The target was an NAD(P)-binding domain-containing protein from Streptomyces, possibly just one domain of it.

Target sequence: MARVAVLSAGSWGTTLAKVFADAGSDVSIHARRPGVVAEINVRHQNARYLPEVVLPDRFRATADPLEALAGARHAVLSIPAQALRANLAAWAPHIEPDAVVVSSMSACFSTRSVEDVADRGR

The site took in a helix carrying W12, T15, L16, V19 and F20, strand residues such as V76 and V102, and a loop from Y49 to V53. The binder, an 84-residue minibinder, faced it with its third and fourth helices.

Starting binder: FKKYRKELLAILEKDDDTEGLIKALSRWIEDLKRRAEKSKSKEKRAMYEFYALVLEKLRKRVIKKPADRSLKRMMRIIFRGIAQ

The predicted pose of the binder on its target:
Amino acid sequence: MARVAVLSAGSWGTTLAKVFADAGSDVSIHARRPGVVAEINVRHQNARYLPEVVLPDRFRATADPLEALAGARHAVLSIPAQALRANLAAWAPHIEPDAVVVSSMSACFSTRSVEDVADRGR
Amino acid sequence: FKKYRKELLAILEKDDDTEGLIKALSRWIEDLKRRAEKSKSKEKRAMYEFYALVLEKLRKRVIKKPADRSLKRMMRIIFRGIAQ
């Protein structure tokens, strides 16, 4: 029942999204390319990272990262640190105050820690 | 975590070691929960708890039925991503 947001549809993020979706969570994964969004939403596939796997209906994709973050209890940040810094200012206001934020490349952040990183502008 | 990752990846190379997989997952889960309890950092505590949650979901799936090729691929990606 908990909603999980995944930013973005890389190998780690796609795999985690599948784990949570199979366990019954509603998952929204951010994918920049419209072709990838359609592959997931219409064909229920992600051939690049999960070949031969049918994705459950609760596994959804969106090209809008803010749409993915809305209402999420967990936010998985599966992007390089440079891209994360570039996006944190825009994403932070849309992350739920109590959401658990996890990065595959760095330590887990609370909403407050995410805002601190964005403010530093590094 | 290198020890746990190496152990689990080696078990995944075996065709019929479902019980070994469950036991190794359980050991890592217990270690992650212990690390979460001892952690002074709220960020690290949340990280350990999240990783434990993910591994628990995988273990539950393996208990229901042995991991197929697809699930083993997913587990390899996850185990390699939990790097310390």
């Amino acid at each position: 029942m908990a909603r999980v947001a995944v930013l973005s549809a890389g190998s780690w993020g796609t795999t985690l999204a599948k784990v949570f979706a199979d366990a019954g969570s509603d998952v929204s994964i951010h994918a920049r390319r419209p072709g990838v969004v359609a592959e997931i939403n219409v064909r229920h596939q992600n051939a690049r990272y999960l070949p031969e796997v049918v994705l459950p209906d609760r596994f959804r994709a969106t090209a809008d990262p803010l749409e993915a973050l809305a209402g999420a209890r967990h936010a998985v940040l599966s992007i390089p640190a440079q891209a994360l810094r570039a996006n944190l200012a825009a994403w932070a206001p849309h992350i739920e105050p109590d959401a658990v934020v996890v990065s595959s490349m760095s330590a887990c952040f609370s909403t407050r820690s995410v805002e601190d990183v964005a403010d530093r502008g590094r | 975590f290198k020890k746990y990752r190496k152990e689990l990846l080696a078990i995944l190379e075996k065709d019929d070691d479902t019980e070994g997989l469950i036991k190794a997952l359980s050991r890592w889960i217990e270690d992650l929960k212990r690390r979460a309890e001892k952690s002074k950092s709220k960020e690290k505590r949340a990280m350990y708890e999240f990783y434990a949650l993910v591994l628990e979901k995988l273990r539950k799936r393996v208990i229901k039925k042995p991991a197929d090729r697809s699930l083993k691929r997913m587990m390899r990606i996850i185990f390699r991503g939990i790097a310390q």

Every structure and binding effect we will discuss came from computation, not measurement.

## Step 1: K57L and I78V

The binder's K57 lay against the target's V19, F20 and A23, and its I78 against T15. With K57L and I78V in place, the target was predicted to be engaged better than by the start, and this became the running best. L57 kept the lysine's partners, while V78 only grazed the target's W12, T15 and L16. Leucine plausibly suited that nonpolar patch better than a charged side chain, though the edits were not tested apart.

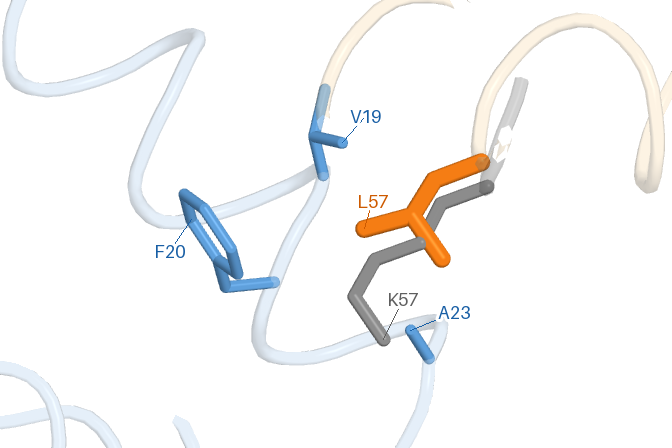
K57L beside the target's V19, F20 and A23, with the old side chain gray, the new one orange and target residues blue. Dashes in these pictures mark polar contacts in a single prediction; the text goes by what most predictions agree on, which may be fewer bonds.

## Step 2: K23E, E43K, R69F and V78T

The binder's E43 hydrogen-bonded to the target's S113, R69 brushed E52, V78 had its light contacts, and K23 had no steady partner. In silico, these edits lowered affinity. K43 formed a salt bridge with the target's D119 but also approached the positive R122, which may have offset it. T78 sat much like valine, and E23 and F69 held nothing.

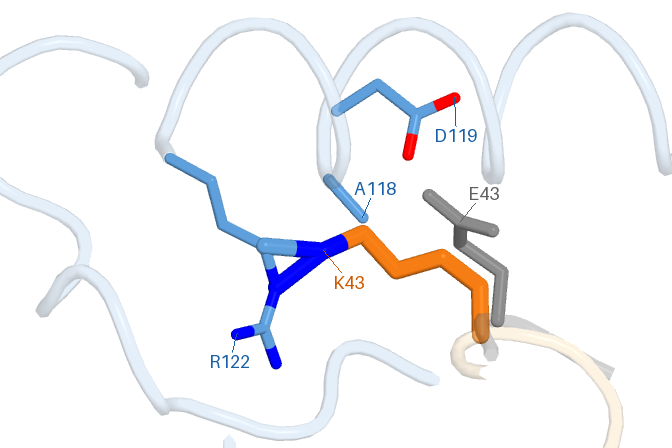
E43K near the target's A118, D119 and R122, with the old binder laid onto the new pose.

## Step 3: E43R, M47F, Y51F and V78I

Alongside E43 and V78, this step changed the binder's M47 and Y51, which lightly touched the target's A107 and W12, respectively. Compared with the running best, the variant showed a loss of predicted affinity. R43 reached the target's C108, F47 met V102 and C108, and I78 gained packing on T15 and L16 and a backbone hydrogen bond to W12. F51 lost touch, and the binder's I77 left W12. With so many gains, the contacts did not readily explain the loss.

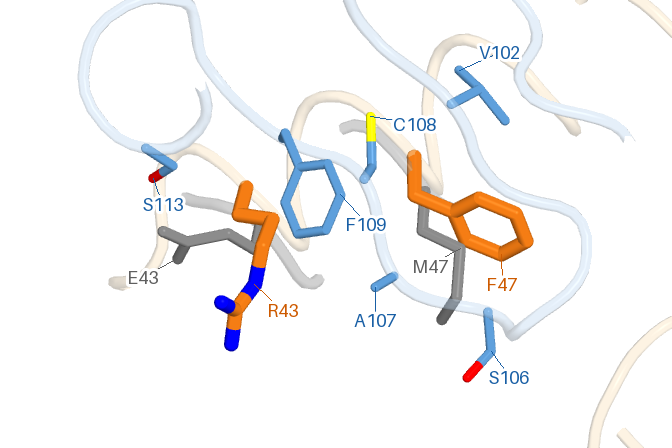
E43R and M47F near the target's V102, C108 and S113.

## Step 4: E43S and F50R

The binder's F50 nestled among the target's L16, F20, V76 and V102, while E43 bonded to S113. Once E43S and F50R were introduced, the modelled interaction weakened sharply. The binder could not be placed reliably, leaving no new contacts to read. The likelier culprit was arginine, bringing a charge into a hydrophobic pocket.

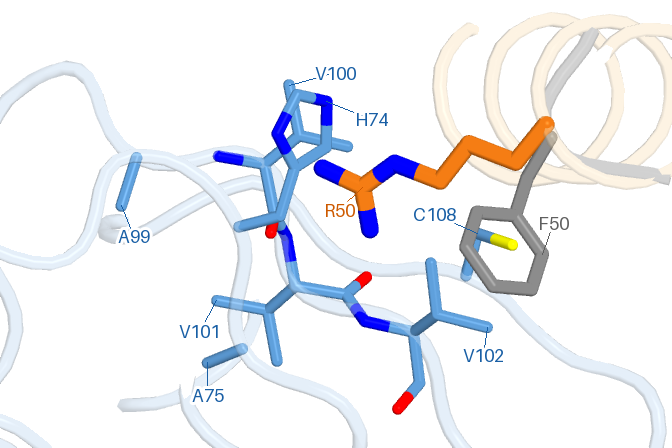
F50R near the target's H74, V76 and V102, with the variant laid onto the earlier design's pose.

## Step 5: L57V and R61A

The binder's L57 covered the target's V19, F20 and A23, and R61 formed a salt bridge with D22, close to the like-charged K18. With these edits, predicted engagement was far worse than for the running best. The shorter V57 no longer reached F20, and A61 touched nothing steadily. Losing either the packing or the salt bridge could have been costly.

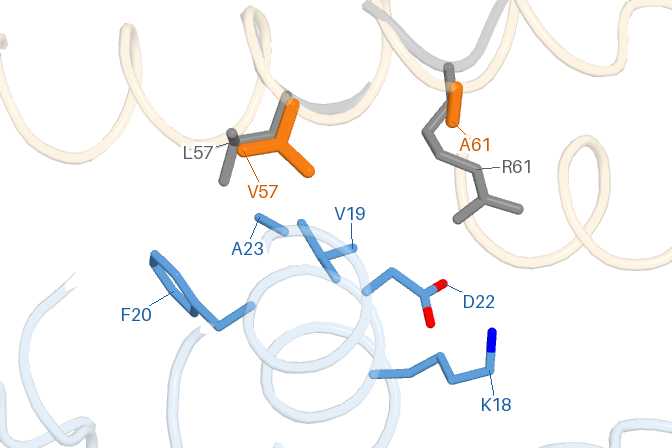
L57V and R61A opposite the target's V19, F20, D22 and A23.

## Step 6: R61G, R73M, V78A and Q84S

Besides R61 and V78, this step altered the binder's R73, which lay on the target's P51 and hydrogen-bonded to the Y49 backbone, and Q84, which skimmed S104 and S106. In silico, affinity fell steeply. M73 kept P51 without the hydrogen bond, A78 rested on W12, and G61 and S84 had no partners. The binder's F50 also lost V76. The missing D22 salt bridge was again a suspect, and glycine may have loosened the third helix.

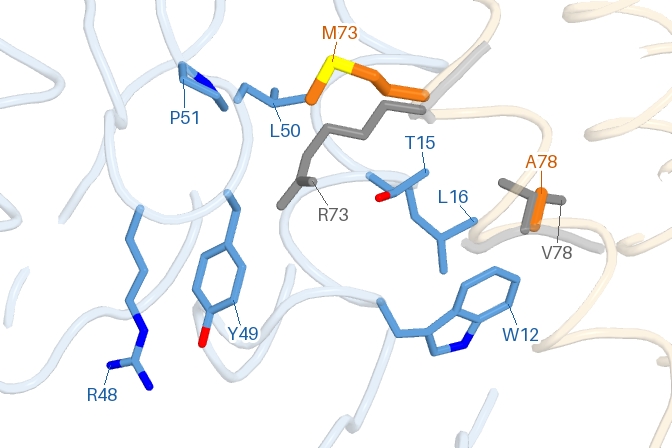
R73M and V78A near the target's W12, T15, Y49 and P51.

## Step 7: E43P, L53V, L58F and I77V

The binder's L53 leaned on the target's F20, L58 grazed V19, I77 covered W12 and T15, and E43 bonded to S113. Relative to the running best, this variant lost predicted affinity. F58 settled on V19, but V53 lost F20, V77 lost W12, and P43 only skirted the stretch around C108. The binder's V78 drew closer to the target, while M74 left V19. The new valines were probably too short for their former partners.

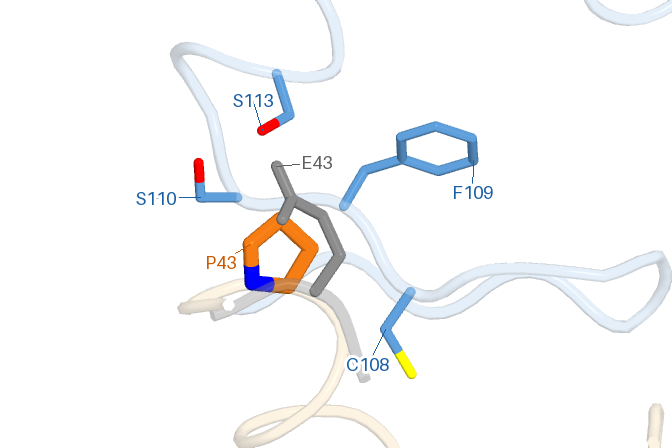
E43P beside the target's C108, F109, S110 and S113.

## Step 8: L57T, L58H, R61T and I82Y

The binder's L57, L58 and R61 lined the target's helix from V19 to A23, and I82 brushed W12. Once these edits were made, the computed interaction weakened greatly, and no trustworthy pose emerged. Polar groups facing a nonpolar patch, together with removal of the arginine that paired with D22, offered a plausible reason.

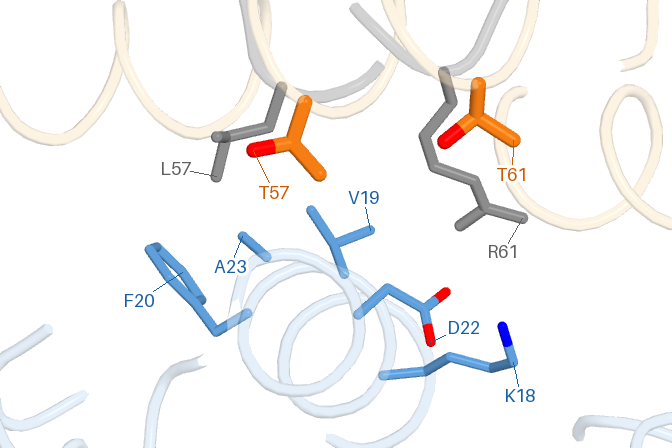
L57T and R61T near the target's V19, F20, D22 and A23.

## Step 9: L53V and L58Y

The binder's L53 rested on the target's F20, and L58 just reached V19. With both replaced, the target was predicted to be engaged far worse. V53 kept only a slight touch on F20. Y58 lay on V19, while the binder's M74 lost V19 and I77 lost W12. As with phenylalanine earlier, a ring at 58 may have crowded the fourth helix, though L53V accompanied both.

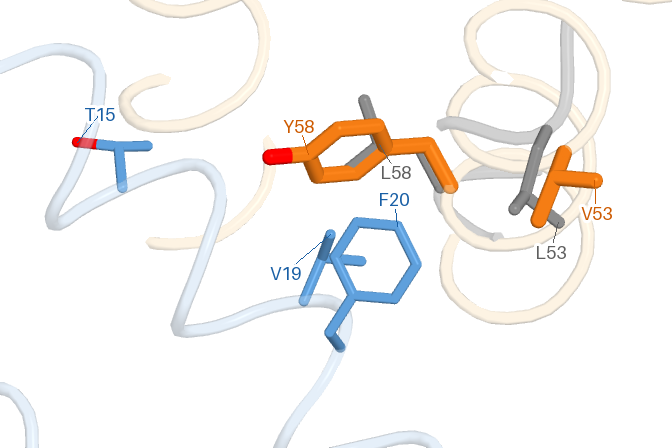
L58Y and L53V beside the target's T15, V19 and F20.

## Step 10: F50V and L57W

The binder's F50 and L57 both touched the target's F20, one from the pocket and the other from the V19 patch. In silico, this pair cut affinity drastically and left the binder's position uncertain. Both replacements were hydrophobic, so size was the likely issue: valine could underfill the pocket, and tryptophan could overfill the patch.

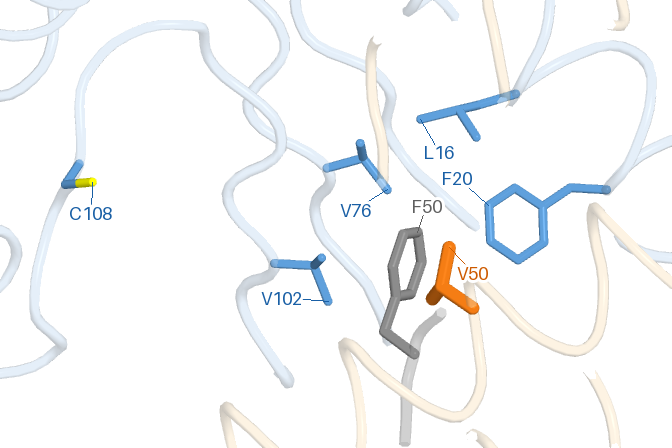
F50V among the target's L16, F20, V76 and V102.

## Step 11: F1M, K6D, A46E and R80K

None of the binder's F1, K6, A46 or R80 had a steady target contact. In comparison to the running best, the variant showed a gain in predicted affinity, and all its edits were carried forward. Among the new residues, only E46 reached the target, lightly, at V101 and T111. The binder's L58 closed on V19 and S70 on V53, while R73 lost its bond to Y49. These modest shifts left the cause unclear.

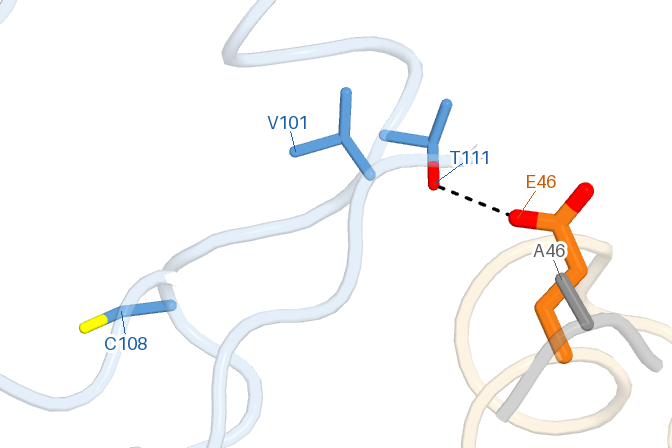
A46E near the target's V101, C108 and T111.

## Step 12: R5K and S70L

The binder's S70 now sat against the target's V53, and R5 had no lasting partner. Once R5K and S70L were introduced, the modelled interaction strengthened, giving a new running best. L70 stayed on V53, and K5 made no steady contact. The binder's E46 gained the target's V100 and F50 gained H74, though some contacts elsewhere slipped. Leucine probably offered the valine more nonpolar surface than serine had, but it was not tested alone.

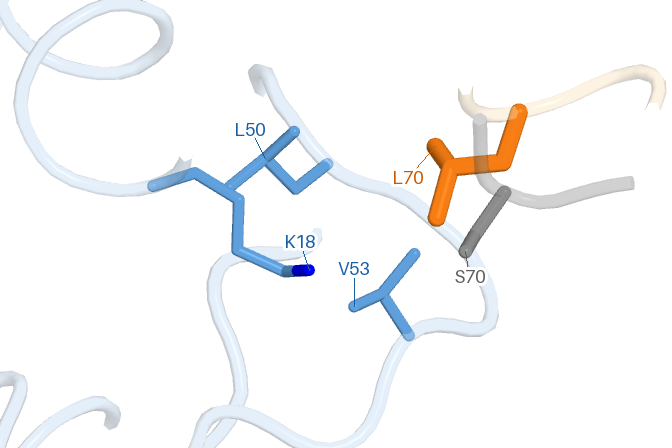
S70L near the target's K18, L50 and V53.

## Step 13: E46W and L53M

The binder's E46 lay against the target's V100, and L53 against F20. With E46W and L53M in place, predicted engagement was worse than for the running best. W46 spread over V100, C108, F109 and S110, and M53 added H74 to F20. The broader contact brought no advantage and did not account for the decline.

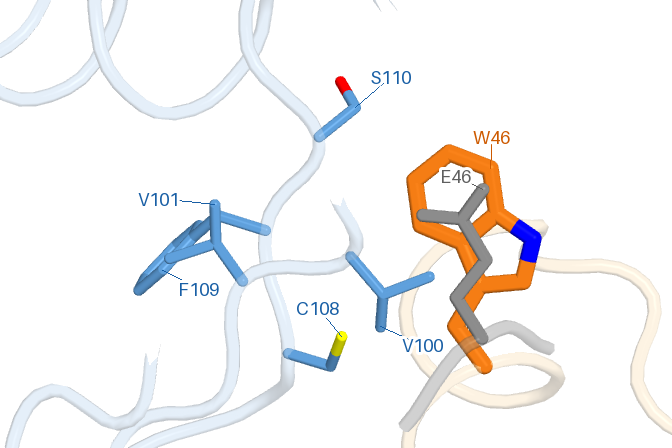
E46W beside the target's V100, C108, F109 and S110.

## Step 14: E46A and Y51R

The binder's Y51 by now rested on the target's W12, with E46 still on V100. In silico, replacing them lowered affinity. The pose shifted: R51 lay along the target's M105 and hydrogen-bonded to its backbone, A46 only grazed V100 and C108, and the binder's F50 lost V76. Trading the aromatic contact for a new anchor may have pulled F50 from its best seat.

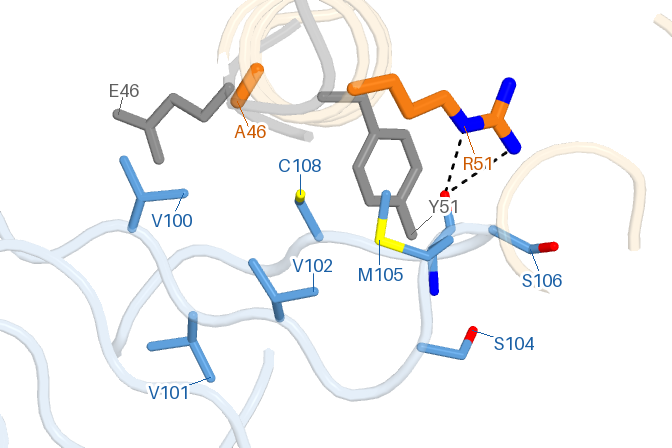
Y51R and E46A near the target's V100, M105 and C108.

## Step 15: L57Q and G81I

The binder's L57 covered its patch on the target's V19, F20 and A23, and G81 sat just within reach of W12. Against the running best, this variant showed a large loss of predicted affinity, with no dependable pose. Glutamine may have been too polar for the patch, or isoleucine too bulky for the space glycine had left.

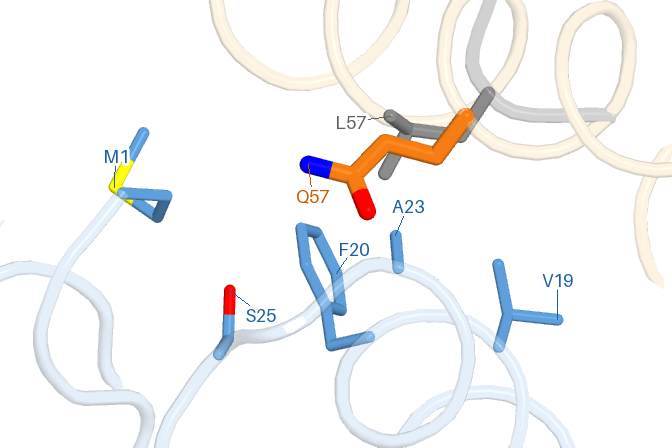
L57Q near the target's V19, F20 and A23.

## Step 16: L70Q, R73T, M74Q and V78I

The binder's L70 touched the target's V53, R73 was again bonded to the Y49 backbone, M74 spanned T15, K18 and V19, and V78 lightly met that same helix. Once these edits were introduced, the computed interaction weakened. Q70 kept V53 and bonded to the E52 backbone, and I78 pressed closer to W12, T15 and L16. However, T73 lost contact and Q74 lost V19, which perhaps outweighed the gains.

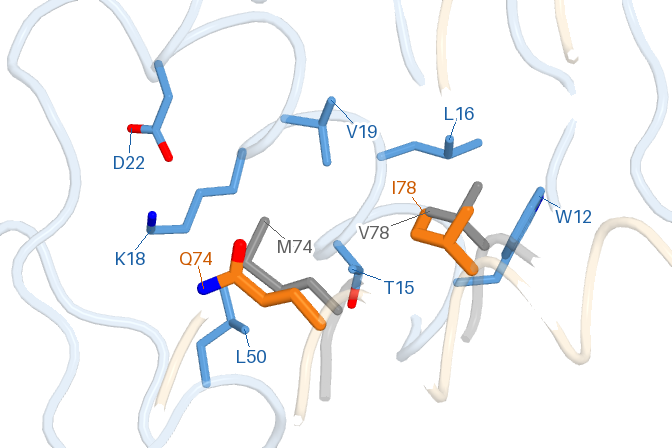
M74Q and V78I near the target's W12, T15, K18 and V19.

## What the predictions favor

The best design came from step 12 and carried F1M, R5K, K6D, A46E, K57L, S70L, I78V and R80K. It was predicted to bind far better than the start, with a confidently modelled interface.

Final binder: MKKYKDELLAILEKDDDTEGLIKALSRWIEDLKRRAEKSKSKEKREMYEFYALVLELLRKRVIKKPADRLLKRMMRIVFKGIAQ

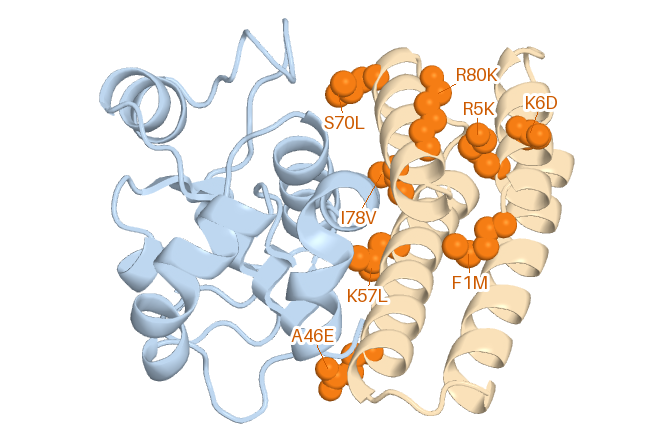
The final complex, with the target pale blue, the binder pale orange and side chains that differ from the start as orange spheres.

Since edits always came in groups, preferences at single positions remain inferences. The predictions favored a hydrophobic core on the binder's third helix: phenylalanine at 50 in the target's L16, F20, V76 and V102 pocket, valine at 54 on L16 and F20, and leucines at 53, 57 and 58 over F20 and V19. On the fourth helix, they favored leucine at 70 against the target's V53, methionine at 74 across T15 and V19, isoleucine at 77 on W12 and T15, and a modest valine at 78.

Around that core, the preferred binder had Y51 on the target's W12, E46 on V100, R61 and E43 in salt bridges with D22 and R122, respectively, and R73 at the Y49 backbone, although the contacts of E43 and R73 varied between models.

The predictions disfavored variants with charged or polar residues in the core, shorter side chains at binder positions 50, 53 or 57, rings at 57 or 58, or no arginine at 61. Bulk added at the rim gave more contact without better predicted binding, so this target appeared to reward a close fit above sheer coverage.